# Fitting a nanobody to an acidic helical surface

How does a binder grip a surface where negative charges lie beside exposed hydrocarbon? Carboxylates are costly to take out of water unless they find polar partners, while nonpolar side chains favor burial. This site on the late promoter transcription accessory protein from Caudoviricetes presents both demands.

Target sequence: MILKQLVEISSTLQCSLFEAASIYCEEHDLEQEAFVQILDKHVLDQIRNSAVQDRKVRKCIQEPTATLF

Starting nanobody (VHH): AVQLQASGGGFVQPGGSLRLSCAASGSLAGLGRMNWFRQAPGKEREFVSEIRWRKGSTYYADSVKGRFTISRDNSKNTVYLQMNSLRAEDTATYYCAKIYRRRGSDSPYTYWGQGTQVTVSS

Structure prediction before any mutation:
Amino acid sequence: MILKQLVEISSTLQCSLFEAASIYCEEHDLEQEAFVQILDKHVLDQIRNSAVQDRKVRKCIQEPTATLF
Amino acid sequence: AVQLQASGGGFVQPGGSLRLSCAASGSLAGLGRMNWFRQAPGKEREFVSEIRWRKGSTYYADSVKGRFTISRDNSKNTVYLQMNSLRAEDTATYYCAKIYRRRGSDSPYTYWGQGTQVTVSS
């Protein structure tokens, strides 16, 4: 189950769900576009919400970099 | 949290061998990369070797190729560095690190273990 794996990464590394997804994609050699296609809508929405919160932190420091999430 | 325990260092004569171990604790076995670095007094920390857990791919610094072998034991969440044909210039504190790279970022999550001393001297 992909969400279970993302939660495990997030809790172990104390990182956001968006960062956990980035790690998952790197480990599985997945392009983000392909990864989005295999997710349930609710999982994708959770990752998108995480990305929005991460961009709020980056907005205080630097420009946003990702739009797919 | 990810914790690493490096061991197996010691004193050895030139031409000798040592085997270092790095045991990792945590629930992410099978992900990430395990690296060995070393640092001699007055020198910068340098890369020695890397193994990618999922694929088993290995990489070595030129200075150790053919002499050092990195390997893993997935059942123990442990990596090893077999060091053969040791030379005086291999004397250093050896550190293991667990590295999780992120797609779309230059900034990995890196976790360091405590060092283990390797001394190669007659």

All structures and binding outcomes here are predictions, with no experimental measurements behind them. Residues are numbered sequentially along each chain, not by an antibody scheme.

In the starting model, binder Arg33, Arg52, Lys55, Arg102 and Arg103 form salt bridges across target Glu19, Glu26, Asp29 and Glu31. Binder Leu28, Leu31, Tyr100, Tyr109 and Tyr111 cover a patch comprising target Ile9, Leu13, Cys15 and Ile23. Each mutant is built from and compared with the current lead, initially this starting design.

## Arg33Gly + Arg103Phe

Predicted binding is much weaker. In the current lead, Arg33 in CDR1 pairs with target Glu26, while Arg103 in CDR3 forms salt bridges with target Glu26 and Glu31. Neither glycine nor phenylalanine can supply that charge. The mutant cannot be placed reliably on the target, and the loss cannot be assigned to either replacement alone.

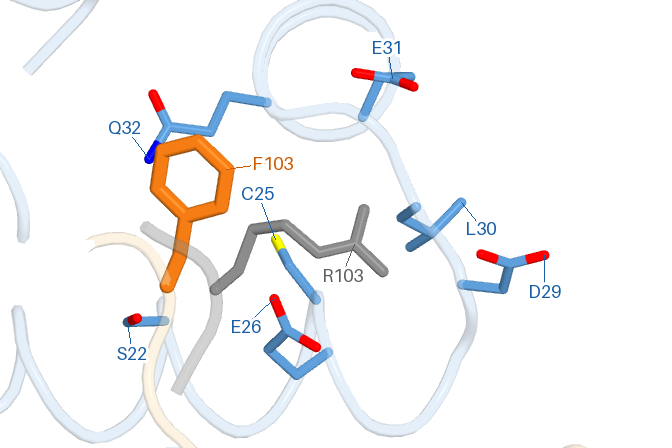
Arg103Phe is shown near target Ser22, Glu26 and Glu31, with the old side chain gray, the new one orange and target residues blue. Here and below, any dashes link polar atoms that lie close in one sampled model; the text goes by what most predictions agree on, which may be fewer bonds.

## Ser27Arg + Gly32Glu

This CDR1 pair is expected to hurt binding considerably. Binder Arg27 exchanges serine's hydrogen bond to target Thr12 for one to Ser11 and a salt bridge with Glu8. Binder Glu32 keeps the backbone hydrogen bond to target Glu27 but now presses against that acidic residue, and neighboring binder Arg33 loses its salt bridge while picking up other contacts. Repulsion between the glutamates may outweigh the gains, although the replacements are not tested separately.

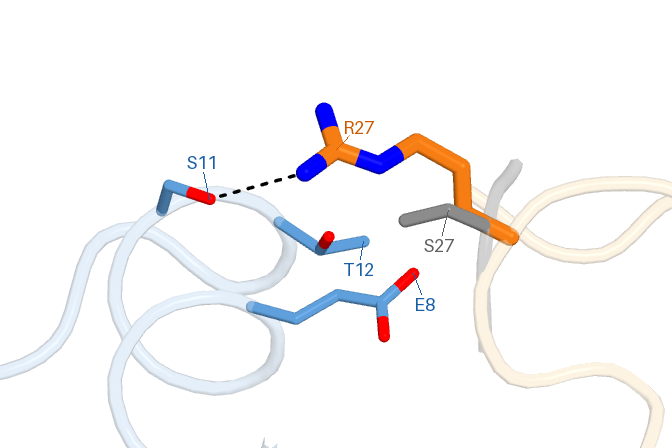
Ser27Arg is shown with target Glu8, Ser11 and Thr12.

## Ser27Glu + Arg52Pro

The modelled interaction gets weaker. The binder's new glutamate only grazes target Thr12. In CDR2, Arg52 bonds to the backbone of target Glu26 and pairs with Asp29, whereas proline makes no lasting contact. Binder Arg33 and Lys55 also lose their salt bridges. Binder Arg103 gains one with target Asp29, apparently too little to compensate for the disturbed network.

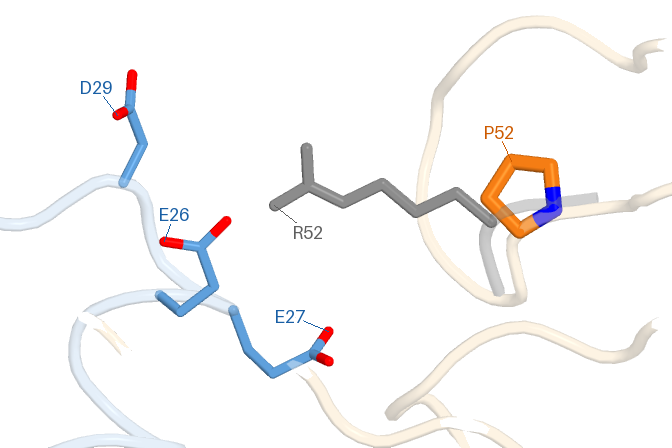
Arg52Pro appears beside target Glu26, Glu27 and Asp29.

## Tyr100Leu

Predicted binding is reduced. Tyr100 in CDR3 rests against both Leu13 and Ile23 of the target, but leucine reaches only Leu13. Binder Tyr109 also loses contact with target Cys15 and gains it with Leu13. Hydrophobic character alone seems insufficient here: the aromatic ring probably provides the reach to span both nonpolar side chains.

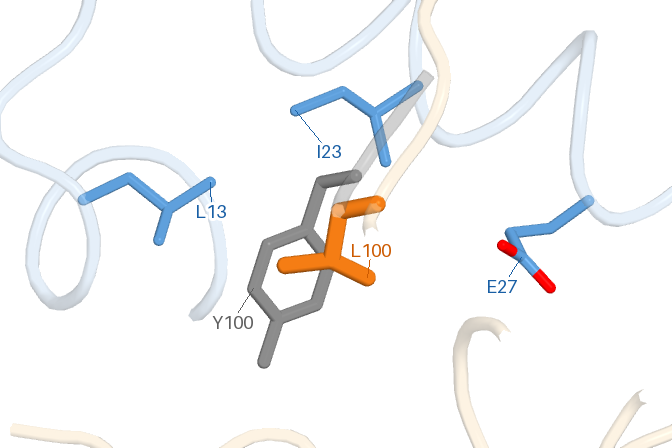
Tyr100Leu is drawn with target Leu13, Ile23 and Glu27.

## Arg103Ala + Tyr109Phe

Predicted binding is essentially unchanged, and the pair is not carried forward. Binder Ala103 keeps the backbone-to-backbone hydrogen bond with target Ser22 but gives up arginine's salt bridges. Binder Phe109 still lies against target Cys15 and Ile23, and adds Glu19. Either the arginine side chain contributes less than its many contacts suggest, or phenylalanine offsets its loss.

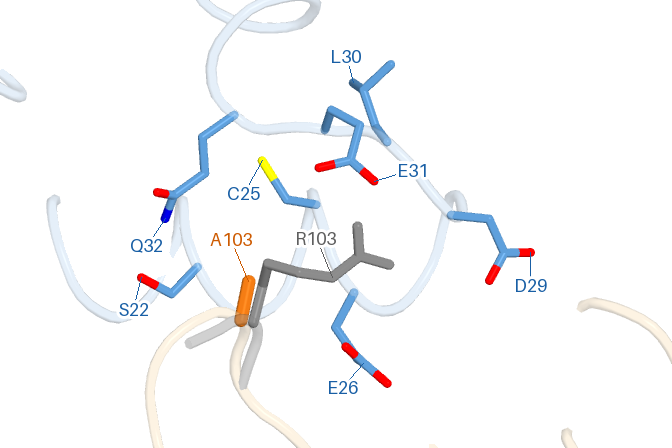
Arg103Ala is shown among target Ser22, Cys25, Glu26, Asp29 and Glu31.

## Tyr100Asn

This replacement is predicted to impair binding severely, and no dependable bound structure emerges. Asparagine is short and polar, a poor substitute for a ring covering target Leu13 and Ile23. Together with the milder loss for leucine, this suggests that both size and nonpolar surface matter at binder position 100.

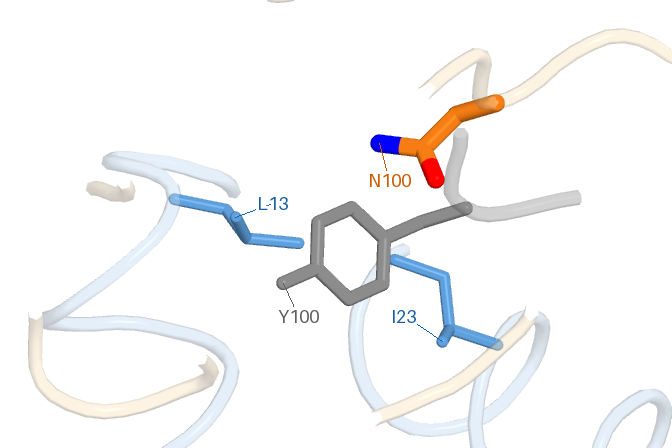
The Tyr100Asn mutant is laid onto the earlier design's pose beside target Leu13 and Ile23.

## Arg102Gly

The modelled interaction gets far weaker. Arg102 in CDR3 lies against target Glu19 and Ile23 and forms a salt bridge with Glu19. Glycine offers only a backbone hydrogen bond to target Glu26, and adjacent binder Arg103 loses its hydrogen bonds to the backbone of target Ser22 and Cys25. Removing the side chain probably both costs packing and loosens the loop.

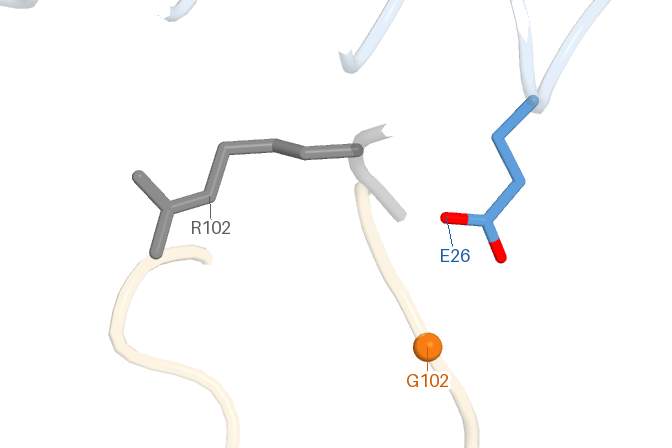
Arg102Gly is shown near target Glu26, with the old binder laid onto the new pose.

## Arg52Gly

Predicted binding drops sharply. Glycine has no side chain to replace arginine's salt bridge with target Asp29 or its hydrogen bond to the Glu26 backbone, and the mutant's position on the target is uncertain. Because this replacement stands alone, it directly supports an important role for binder Arg52, though added flexibility in CDR2 may contribute.

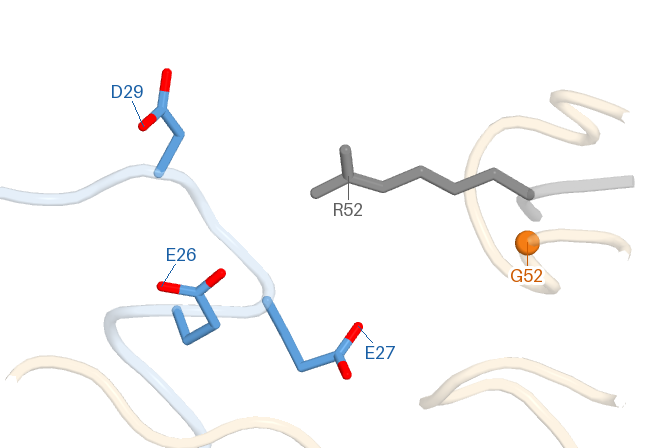
Arg52Gly is drawn with target Glu26, Glu27 and Asp29.

## Arg101Glu + Arg103Tyr

Together these replacements are expected to hurt greatly. Both CDR3 arginines touch target Glu26 in the current lead. The mutant removes their positive charges and introduces a negative one, so repulsion from the acidic surface is plausible. The modelled complex is too uncertain to establish new contacts.

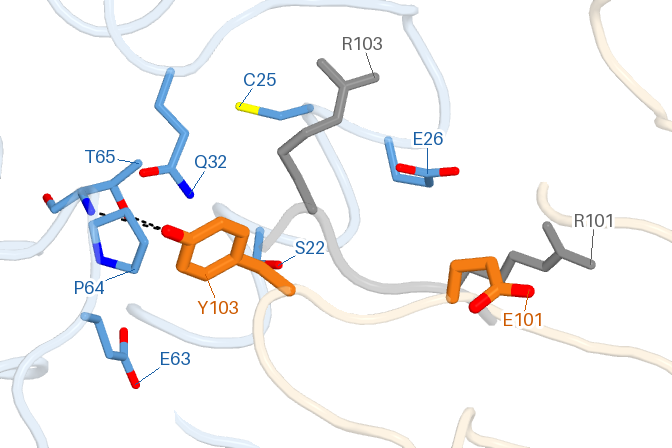
Arg101Glu and Arg103Tyr appear with target residues including Ser22, Glu26, Glu63 and Pro64.

## Arg52His + Tyr109Trp

Predicted binding is far weaker, with no convincing docked arrangement. Histidine is shorter than arginine and mostly neutral, so it is unlikely to preserve the salt bridge to target Asp29. Tryptophan adds bulk where binder Tyr109 meets target Cys15 and Ile23. Either change could contribute.

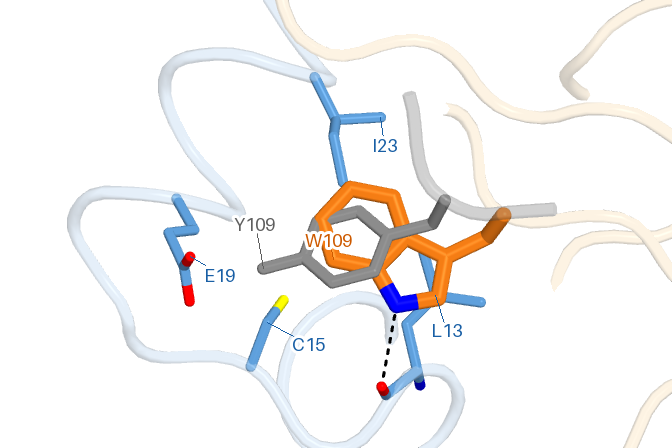
Tyr109Trp is shown with target Leu13, Cys15, Glu19 and Ile23.

## Arg102Gly + Arg103Tyr

This pair is predicted to impair binding heavily. It removes the CDR3 side chains that pair with target Glu19, Glu26 and Glu31, and leaves no trustworthy model of the complex. Arg102Gly is already very damaging alone. Tyrosine does not rescue it, but its own effect cannot be read from this mutant.

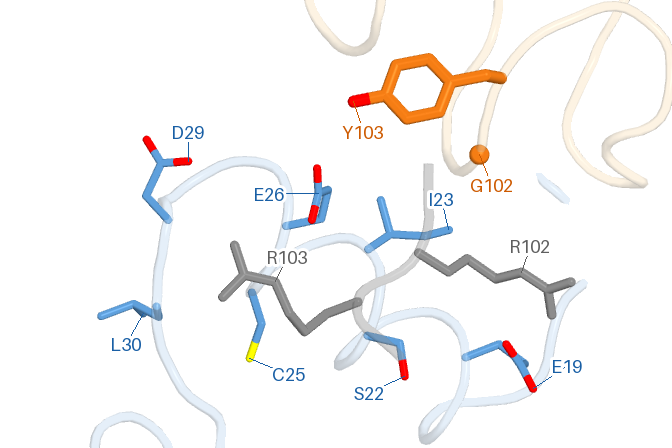
The Arg102Gly + Arg103Tyr mutant is laid onto the earlier design's pose near target Glu19, Ser22, Ile23 and Glu26.

## Arg102Leu

Predicted binding is stronger, and this mutant becomes the current lead. Leucine gives up the salt bridge to target Glu19, yet keeps the packing against Glu19 and Ile23 and adds Ser22. Binder Tyr109 shifts its contact from target Ile23 to Glu19.

Compare glycine, which also removes the charge but fares much worse. Binder position 102 appears to need a side chain that covers the target helix more than it needs a positive charge.

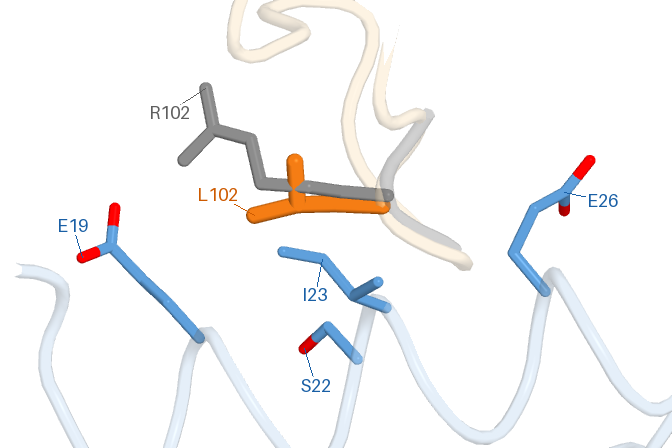
Arg102Leu is drawn with target Glu19, Ser22, Ile23 and Glu26.

## Ser27Leu + Arg101Gly

Against the current lead, now carrying Leu102, predicted binding is greatly reduced. Leucine cannot reproduce the side-chain hydrogen bonding available to binder Ser27, which bonds to target Thr12. Glycine removes the arginine resting on target Glu26 and may loosen CDR3. Without a reliable bound model or separate mutants, the cause remains open.

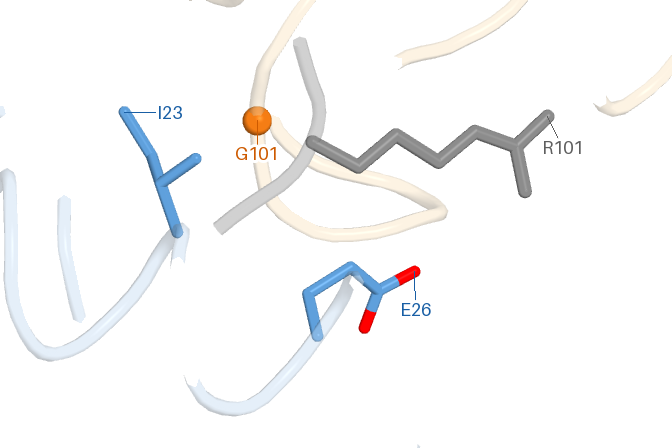
Arg101Gly appears beside target Ile23 and Glu26.

## Tyr109Trp

The modelled interaction becomes much weaker. In the current lead, binder Tyr109 touches target Cys15 and Glu19 and hydrogen-bonds to Glu19. With tryptophan, no clear binding mode is found. Since phenylalanine is tolerated in an earlier double mutant, the larger ring is a likelier cause than the missing hydroxyl, although that comparison predates Leu102.

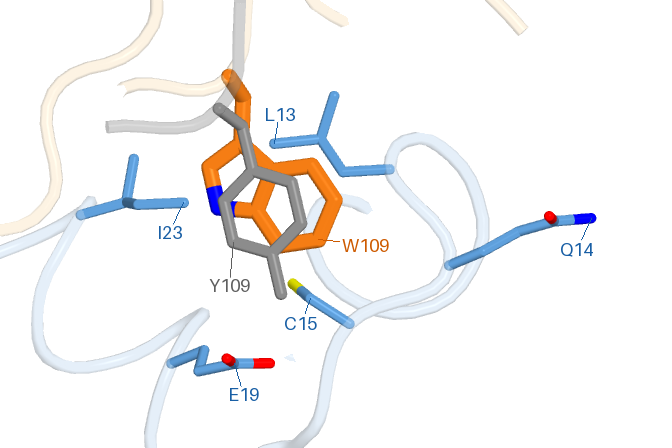
Tyr109Trp is shown among target Leu13, Gln14, Cys15, Glu19 and Ile23.

## Arg33Thr + Arg54Trp

These replacements are expected to hurt substantially. Binder Thr33 has no stable target contact to replace arginine's salt bridge with Glu26. In CDR2, Arg54 bonds to the backbone of target Glu27 and lies against His28, while tryptophan merely brushes both. Losing long hydrogen-bond donors beside an acidic helix end probably explains the result, though each replacement's share is unknown.

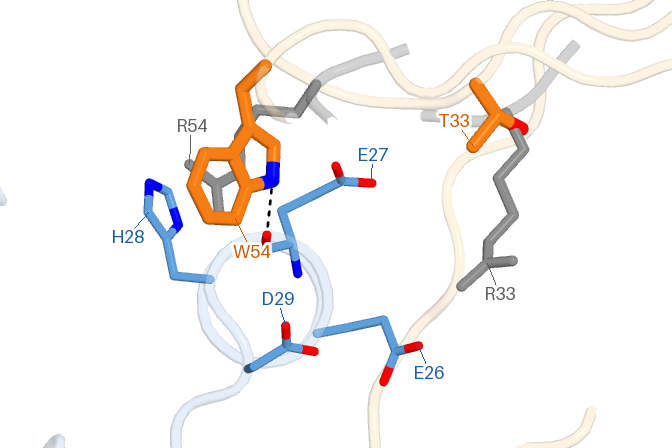
Arg33Thr and Arg54Trp are drawn with target Glu26, Glu27, His28 and Asp29.

## Ser27Asp + Leu31Ile

Predicted binding is improved, and both CDR1 replacements join Leu102 in the current lead. Binder Asp27 only skims target Thr12, losing serine's hydrogen bond. Binder Ile31 touches target Ile9 and Glu27, just as leucine does. These contacts do not explain the gain, and neither replacement can be credited alone.

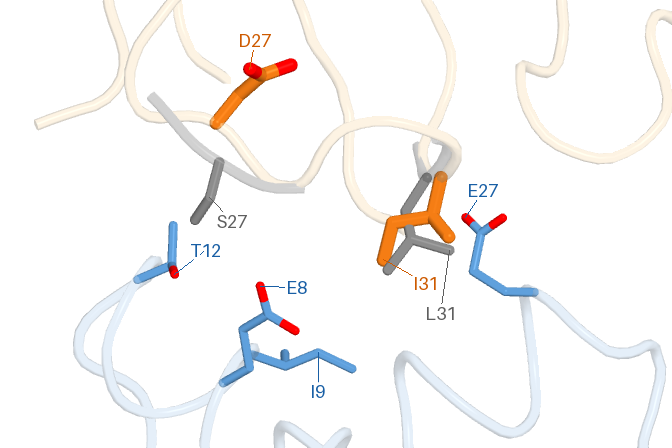
Ser27Asp and Leu31Ile appear with target Glu8, Ile9, Thr12 and Glu27.

## Tyr109His

This replacement is predicted to impair binding sharply, so the current lead keeps Tyr109. Histidine's smaller, more polar ring may fail to reproduce tyrosine's packing against target Cys15 and Glu19 or its hydrogen bond to Glu19. The mutant's placement is too doubtful to confirm this.

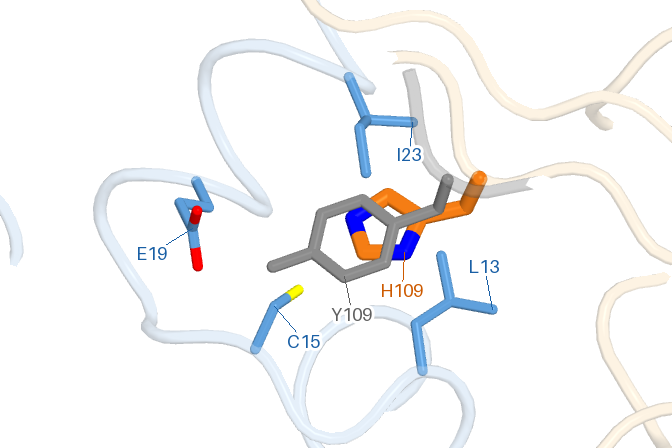
Tyr109His is shown with target Leu13, Cys15, Glu19 and Ile23.

## Ser27Asp + Leu31Ile + Arg102Leu

The best design overall carries these three replacements. Its predicted binding is much stronger than that of the starting nanobody, and its interface is modelled with confidence.

Final sequence: AVQLQASGGGFVQPGGSLRLSCAASGDLAGIGRMNWFRQAPGKEREFVSEIRWRKGSTYYADSVKGRFTISRDNSKNTVYLQMNSLRAEDTATYYCAKIYRLRGSDSPYTYWGQGTQVTVSS

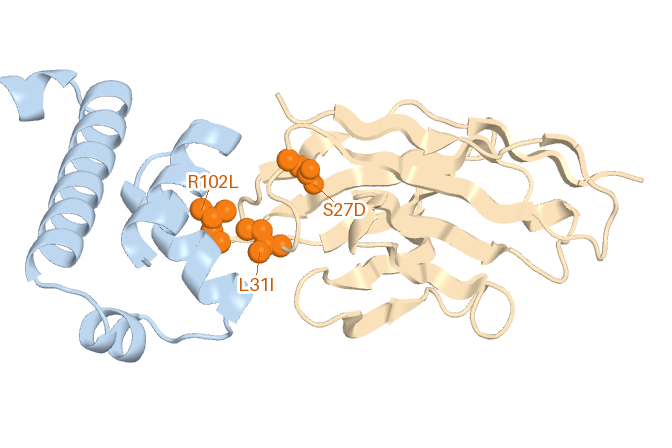
The whole final complex shows the target in pale blue and the binder in pale orange, with side chains that differ from the start as orange spheres.

## What this target wants from a binder

The predictions favor long, positively charged side chains facing target Glu26 through Asp29. Binder Arg52 has the clearest support, since every mutant replacing it loses ground. Evidence for keeping binder Arg33, Arg54 and Arg101 comes only from paired replacements. Binder Arg103 has extensive contacts, yet alanine is tolerated there alongside Phe109, with the backbone bond to target Ser22 intact.

Around target Leu13, Cys15 and Ile23, the models favor closely fitted packing from CDR3: tyrosine at position 100, leucine at 102, and tyrosine or possibly phenylalanine at 109. In CDR1 they favor Asp27 and Ile31 together, with Gly32 retained beside target Glu27. Binder Leu28, Lys55 and Tyr111 also contact the target, but their preferences are untested.

The predictions argue against glycine at binder positions 52 and 102, leucine or asparagine at 100, and tryptophan or histidine at 109. More tentatively, they disfavor acidic residues at 32 and 101 and aromatic ones at 103. Even on this acidic target, charge is best judged position by position, since a well-fitted nonpolar side chain can give stronger predicted binding than one forming a salt bridge.